The target is a DUF4440 domain-containing protein from Psychrosphaera, possibly one domain of it: MSLLLALALFTSAELASKNVAVEAQTNAEPQYQPVQQLFDGMREHNAEKIANAFVKGATLVRAKQTGQLKDTNISMFASSIAKRKKDYMDEQIIDYRIETFGNMANIWTYFVFYFNGNISHCGVNSIHVIQQDNDWKIAHLMDSAYQGNCEDFIEQYQPK

The starting design is a 77-residue minibinder: DDEDELRDLAFQIAFDLLEELEAEIEVDPNSEEVRRLRRELQAILDAARAAGPEANQAFFEAMLGLDQLEMEIAEAQ

Co-folded model of the target and the binder:
Amino acid sequence: MSLLLALALFTSAELASKNVAVEAQTNAEPQYQPVQQLFDGMREHNAEKIANAFVKGATLVRAKQTGQLKDTNISMFASSIAKRKKDYMDEQIIDYRIETFGNMANIWTYFVFYFNGNISHCGVNSIHVIQQDNDWKIAHLMDSAYQGNCEDFIEQYQPK
Amino acid sequence: DDEDELRDLAFQIAFDLLEELEAEIEVDPNSEEVRRLRRELQAILDAARAAGPEANQAFFEAMLGLDQLEMEIAEAQ
């Protein structure tokens, strides 16, 4: 095998790898962007990035196991996260699905929340997003915590 | 296990105090009772963080609850 043939094989593999990586990054659904923005903003301690993932008048709600709703002030939530710069708040989405109808979508996410590198809890976010101009924003987020072991939750819900 | 049980009790107390604090803020956010509850809650959370990570959900939720009430007090000024 000639030296030129060996060089061609190496460069071809490298280009294919880079092309795959670019496609994976650009294939994110636009309806999901505000969800990613929220969780990235929490990891970054960026109050503006967190708050701007939501439309004005949006709601952030926890479905408590008591059957009560806990309403969260979004600007205060963002400020609380932003001031706690020594804490790492990392929500990982293990799978999700989206149903879109015109300027509205419903996003069902299976999450695991890590606090300072350890599992805090896991569960589901039920997220409604609305299109404003060219951007999507969260209009409503309700979350509910899984009451069992999060290792079992991950095994059950992560993509096969 | 005895440490886990004491930690769980401490968080139950913290959640009860958060409910009491929320009610007292509605009455008078500048009262001595509000100031006392804020100090007690912060002391419990500080001790619980030092005890370890096994109650992270409860700690995180109580921490955010106190932060939110602290900001409500500040905005009432």
């Amino acid at each position: 095998m000639s030296l030129l043939l060996a060089l061609a094989l190496f460069t071809s593999a490298e280009l294919a790898s880079k092309n795959v990586a670019v496609e994976a990054q650009t294939n994110a659904e636009p309806q999901y962007q505000p969800v990613q923005q929220l969780f990235d903003g929490m990891r970054e301690h960026n109050a503006e990035k967190i708050a701007n993932a939501f439309v004005k008048g949006a709601t952030l709600v926890r479905a408590k196991q008591t059957g009560q709703l806990k309403d969260t002030n979004i600007s205060m939530f963002a400020s609380s996260i932003a001031k706690r710069k020594k804490d790492y708040m990392d929500e990982q989405i293990i799978d999700y699905r989206i149903e879109t109808f015109g300027n509205m979508a419903n996003i069902w996410t299976y999450f695991v929340f890590y606090f300072n590198g350890n599992i805090s809890h896991c569960g589901v976010n039920s997220i409604h997003v609305i299109q404003q101009d060219n951007d999507w924003k969260i209009a409503h987020l309700m979350d509910s915590a899984y009451q069992g072991n999060c290792e079992d939750f991950i095994e059950q819900y992560q993509p096969k | 296990d005895d440490e886990d049980e004491l930690r769980d009790l401490a968080f139950q107390i913290a959640f009860d105090l958060l409910e009491e604090l929320e009610a007292e803020i509605e009455v008078d956010p500048n009262s001595e009772e509000v100031r006392r509850l804020r100090r007690e809650l912060q002391a419990i959370l500080d001790a619980a963080r030092a005890a370890g990570p096994e109650a992270n959900q409860a700690f995180f939720e109580a921490m955010l609850g106190l932060d939110q009430l602290e900001m409500e007090i500040a905005e009432a000024q």

The site combines a helical stretch of the target (Met76, Phe77, Ser80, Ile81) with strand residues (Met89, Phe113, Phe115, Asn118, Ser120, His121), bordered by charged Arg62, Arg84 and Asp87. The binder meets it mainly through its third helix and the preceding loop. All structures here are predicted, and all verdicts on binding are computed from them rather than measured.

## Variant 1

Problem: What happens if the binder's loop residue Asn56 goes to Ser and its third-helix Met71 to His?

Solution: The variant ranks about level with the start, which remains the running best. Ser56 gives up asparagine's contacts with the target's Phe115 but, like neighboring Ala55, gains backbone hydrogen bonding with the target's Ser120. His71 keeps the target's Met76 while losing Ser79 and Ser80. Gains and losses may cancel.

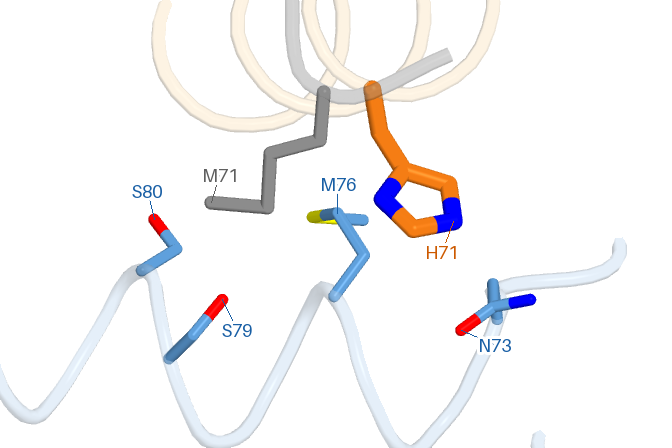
Met71 to His near the target's Met76, Ser79 and Ser80, with the old side chain gray, the new one orange and target residues blue. Throughout, dashed lines are the polar contacts of just the one model drawn; a bond that most other predictions lack is treated as absent in the text.

## Variant 2

Problem: How does the binder fare with Arg49 to Met in the second helix and Asp67 to Glu in the third?

Solution: It is expected to be a weaker binder, and no reliable pose emerges. Arg49 originally forms a salt bridge with the target's Asp87, which methionine cannot do. Asp67 pairs with the target's Lys83 and Arg84 and hydrogen-bonds to Ser80, a geometry that longer glutamate may miss. Either change could be responsible.

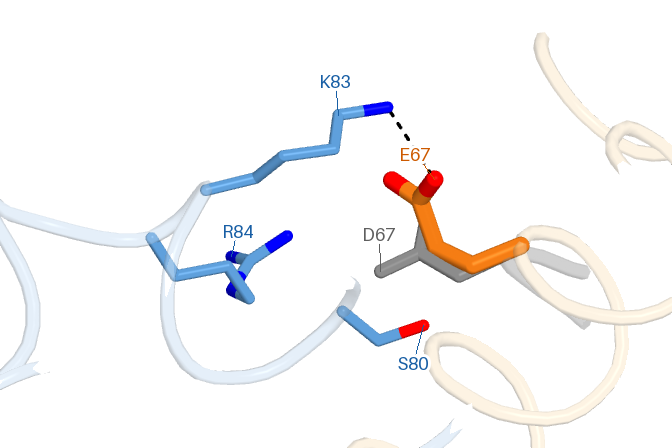
Asp67 to Glu beside the target's Ser80, Lys83 and Arg84.

## Variant 3

Problem: What follows from Leu64 to Gln and Glu75 to Asn, both in the binder's third helix?

Solution: The pair is predicted to destabilize the complex severely, leaving the binder's placement uncertain. Leu64 rests against the target's Phe77, whereas Glu75 only grazes Met76. Putting a polar amide against an aromatic ring is the likelier cause, though it is not tested alone.

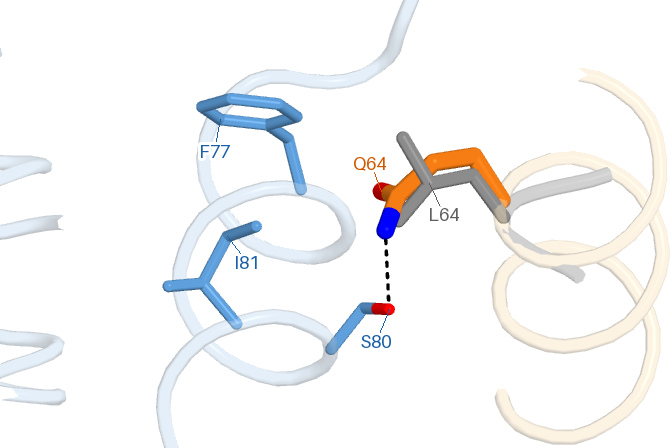
Leu64 to Gln near the target's Phe77, Ser80 and Ile81.

## Variant 4

Problem: What does Gln57 to Leu do at the start of the binder's third helix?

Solution: It is predicted to boost binding and becomes the running best. Both side chains lie against the target's His121, but nonpolar leucine probably covers the ring at a lower cost in shed water. The backbone hydrogen bond with the target's Ser120 passes from position 57 to Asn56, and a few nearby packing contacts lapse.

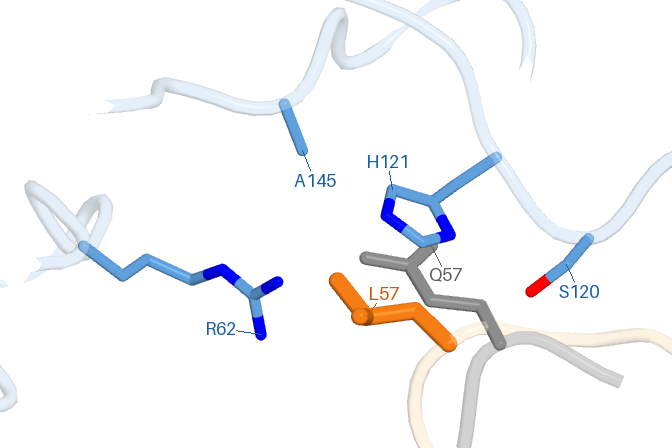
Gln57 to Leu among the target's Arg62, Ser120, His121 and Ala145.

## Variant 5

Problem: Where does the binder stand with Ala55 to Pro in the loop and Phe60 to Trp in the third helix?

Solution: Its ranking is essentially unchanged, so neither change is kept. Trp60 retains phenylalanine's contacts with the target's Met89, Phe113 and Phe115 and adds Ile81 and His121. Pro55 sits against the target's Phe115, where alanine touches Asn118. Rigid proline might offset a gain from the larger ring.

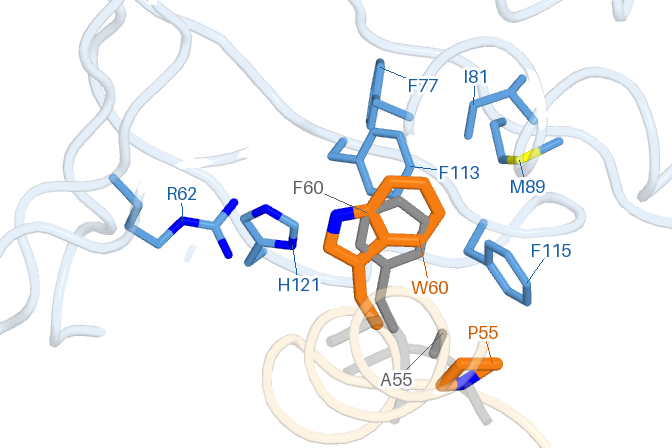
Phe60 to Trp and Ala55 to Pro, with target residues including Ile81, Met89, Phe113, Phe115 and His121.

## Variant 6

Problem: How does the complex respond to Leu57 to Phe in the binder's third helix?

Solution: The modelled interface deteriorates sharply. Phe57 reaches beyond the target's His121 to Phe113 and Phe115, and the binder shifts. Although other contacts form, its Phe59, Phe60 and Met63 lose the target's Phe115, Phe113 and Arg84, respectively. The ring seems to compete for space that its neighbors already use.

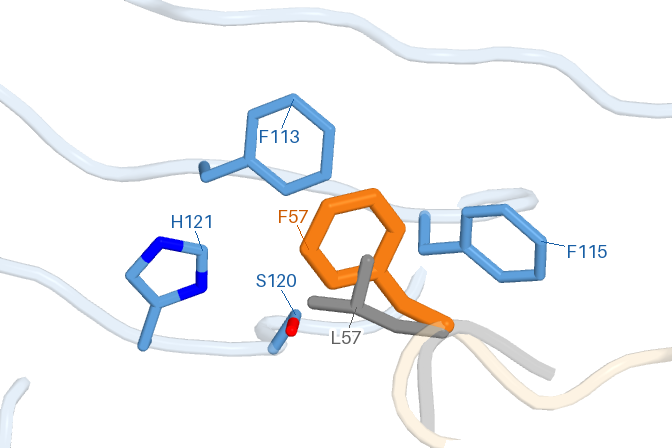
Leu57 to Phe near the target's Phe113, Phe115 and His121, with the earlier binder overlaid on the new pose.

## Variant 7

Problem: What comes of Ala55 to Phe in the binder's loop and Met63 to Asp in its third helix?

Solution: The variant ranks far lower. Phe55 keeps the target's Asn118 and adds Phe115. Asp63 replaces methionine's packing against the target's Arg84 and Phe115 with a salt bridge to Arg84, but also approaches negative Asp87. Lost nonpolar cover and repulsion plausibly outweigh the new bridge, though the bulk at 55 may contribute.

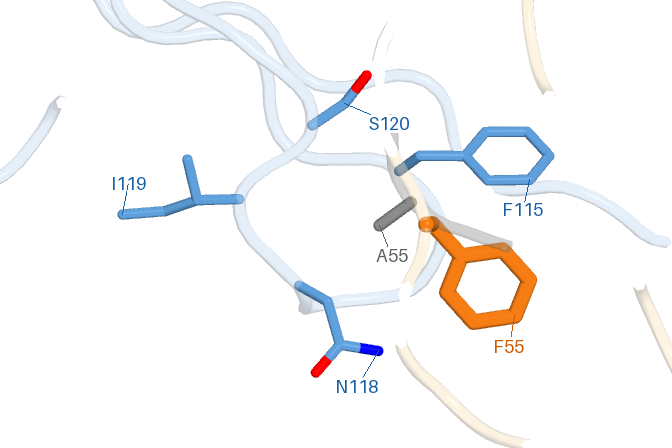
Ala55 to Phe beside the target's Phe115, Asn118, Ile119 and Ser120.

## Variant 8

Problem: What is the effect of Asn56 to Arg in the binder's loop with Asp67 to Ser in its third helix?

Solution: The pair is predicted to diminish binding greatly, and the model settles on no dependable pose. Serine lacks the charge with which Asp67 bridges to the target's Arg84. Arginine brings a long, positive side chain to where Asn56 meets the target's Ser120. Their effects cannot be separated.

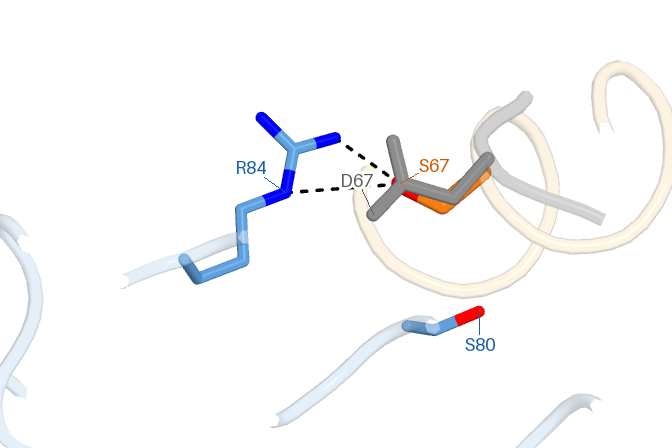
Asp67 to Ser facing the target's Ser80 and Arg84.

## Variant 9

Problem: What if the binder combines Ala55 to Ser in the loop with Phe60 to Trp in the third helix?

Solution: The modelled interface improves, and both changes join Leu57 in the running best. Trp60 again adds the target's Ile81 and His121, while Ser55 preserves alanine's contact with Asn118. Only position 55 differs from variant 5, so serine suits this loop better than proline. Tryptophan's broader coverage probably helps, but it is not isolated.

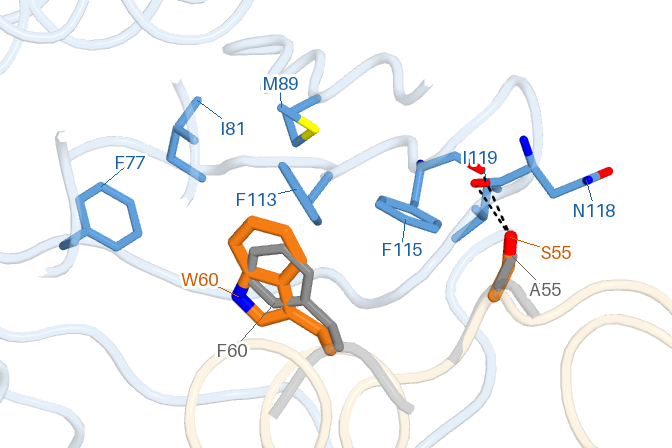
Phe60 to Trp and Ala55 to Ser, with target residues including Ile81, Met89, Phe113, Phe115 and Asn118.

## Variant 10

Problem: What results from Trp60 to Arg in the binder's third helix?

Solution: This is expected to be a much weaker binder, with no trustworthy pose. Tryptophan nestles among the target's Ile81, Met89, Phe113, Phe115 and His121. Arginine would likely bury a charge in this largely hydrophobic pocket without filling it as a broad ring does.

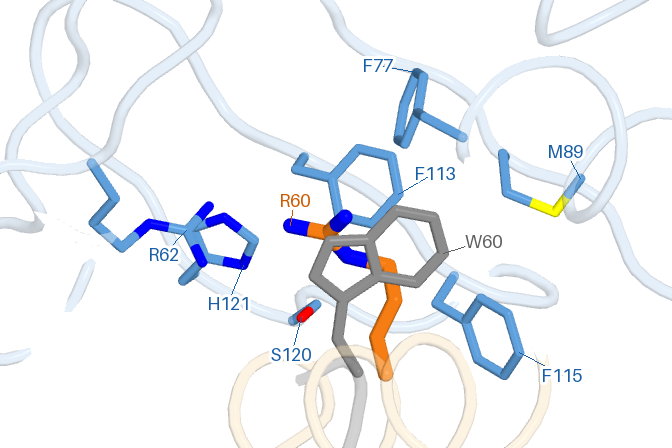
Trp60 to Arg near the target's Met89, Phe113, Phe115 and His121, with the variant overlaid on the earlier pose.

## Variant 11

Problem: How do Asn56 to Val in the binder's loop and Leu64 to Met in its third helix work together?

Solution: They are predicted to destabilize the complex substantially. Val56 packs against the target's Phe115 and Ser120, but the backbone hydrogen bond with Ser120 disappears. Met64 extends from the target's Phe77 to Ser80 and Ile81, while Trp60 loses the target's His121. The added packing may come at the expense of Trp60's fit.

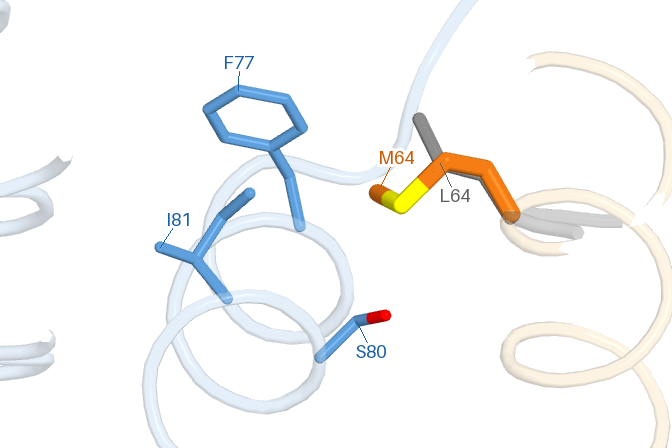
Leu64 to Met beside the target's Phe77, Ser80 and Ile81.

## Variant 12

Problem: What does Gln68 to Glu do in the binder's third helix?

Solution: Predicted binding holds steady, and the running best stays. The similarly shaped side chains both lean on the target's Met76, so the added charge appears to matter little.

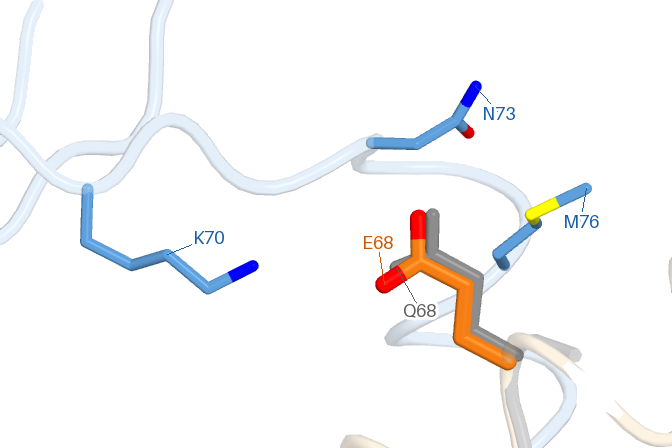
Gln68 to Glu near the target's Lys70, Asn73 and Met76.

## Variant 13

Problem: What happens with Glu3 to Arg in the binder's first helix and Asn56 to Val in its loop?

Solution: The variant ranks much lower. Position 3 has no stable target contact with either residue. As in variant 11, Val56 loses the hydrogen bond with the target's Ser120, and Trp60 parts from the target's His121. The repetition points to valine, whose branching near the backbone may distort the loop.

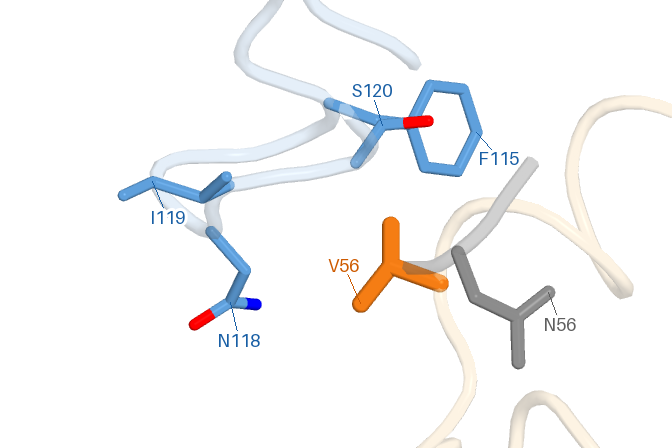
Asn56 to Val among the target's Phe115, Asn118, Ile119 and Ser120.

## Variant 14

Problem: How does the binder fare with Trp60 to Tyr and Glu75 to Lys, both in the third helix?

Solution: The pair is predicted to diminish binding. Tyr60 holds the target's Met89, Phe113 and His121 but loses Ile81 and Phe115. Position 75 only brushes the target's Met76 either way, so poorer pocket filling by the smaller ring is the likelier explanation.

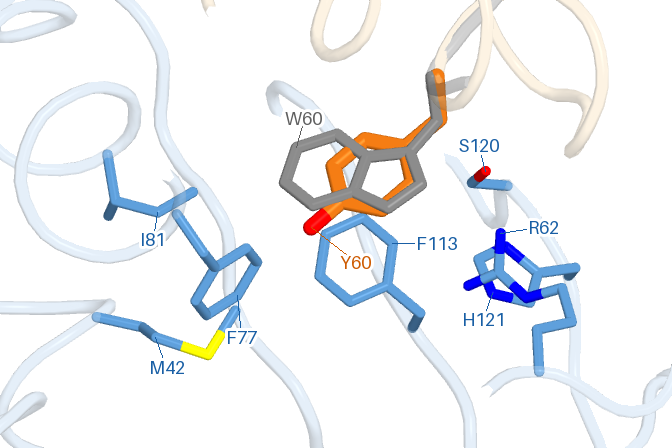
Trp60 to Tyr, with target residues including Met42, Phe77, Ile81, Phe113 and His121.

## Variant 15

Problem: What follows from Pro53 to Phe and Asn56 to Asp, both in the binder's loop?

Solution: This is expected to be a stronger binder, and both changes enter the running best. Phe53 lacks even proline's faint contact with the target's Asn118, and Asp56 merely grazes Ser120 instead of hydrogen-bonding to it. These contacts do not explain the gain. Trp60 now reaches the target's Met42, so the altered loop may seat it better, though neither change can take sole credit.

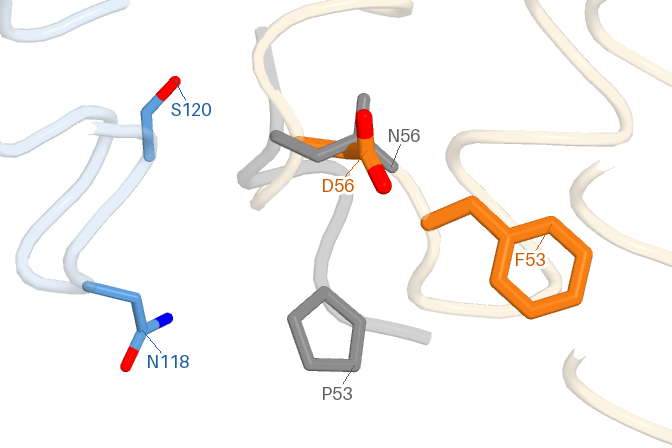
Asn56 to Asp and Pro53 to Phe near the target's Asn118 and Ser120.

## Variant 16

Problem: What does Asp1 to Ser do at the binder's N-terminus?

Solution: The ranking barely moves, and the change is not kept. Neither residue makes a lasting contact with the target.

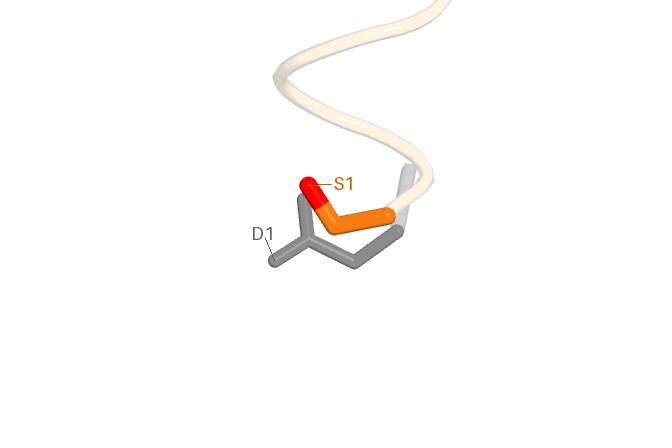
Asp1 to Ser, with no target residue close enough to draw.

## The final design

Variant 15 is the overall best: DDEDELRDLAFQIAFDLLEELEAEIEVDPNSEEVRRLRRELQAILDAARAAGFESDLAFWEAMLGLDQLEMEIAEAQ

It carries Pro53 to Phe, Ala55 to Ser, Asn56 to Asp, Gln57 to Leu and Phe60 to Trp. It ranks far higher than the start, with a confidently predicted interface.

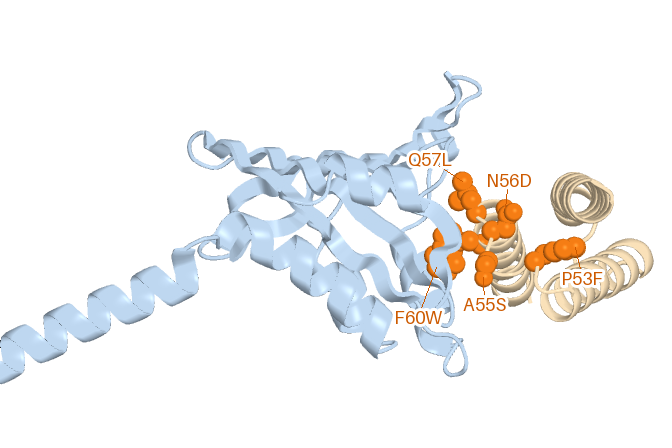
The final complex, with the target pale blue, the binder pale orange and side chains that differ from the start as orange spheres.

## What this target wants

The predictions favor a large aromatic anchor at binder position 60, where tryptophan contacts the target's Met42, Phe77, Ile81, Met89, Phe113, Phe115 and His121. Around it they favor nonpolar side chains of fitting size: Leu57 on the target's His121, Phe59 and Met63 on its Phe115, and Leu64 on its Phe77.

At the rim, the best models keep the binder's Arg49, Glu61 and Asp67 paired with the target's Asp87, Arg62 and Arg84, though none is tested alone. In the loop, they lean toward small polar residues at 55 and 56. The tested swaps at binder positions 1 and 68 make little difference.

The predictions argue against arginine at 60, phenylalanine at 57 and, very likely, valine at 56. Paired changes also caution against tyrosine at 60, polar residues at 63 or 64, and replacing Asp67. Extra contacts seem to help only when the anchor stays well seated.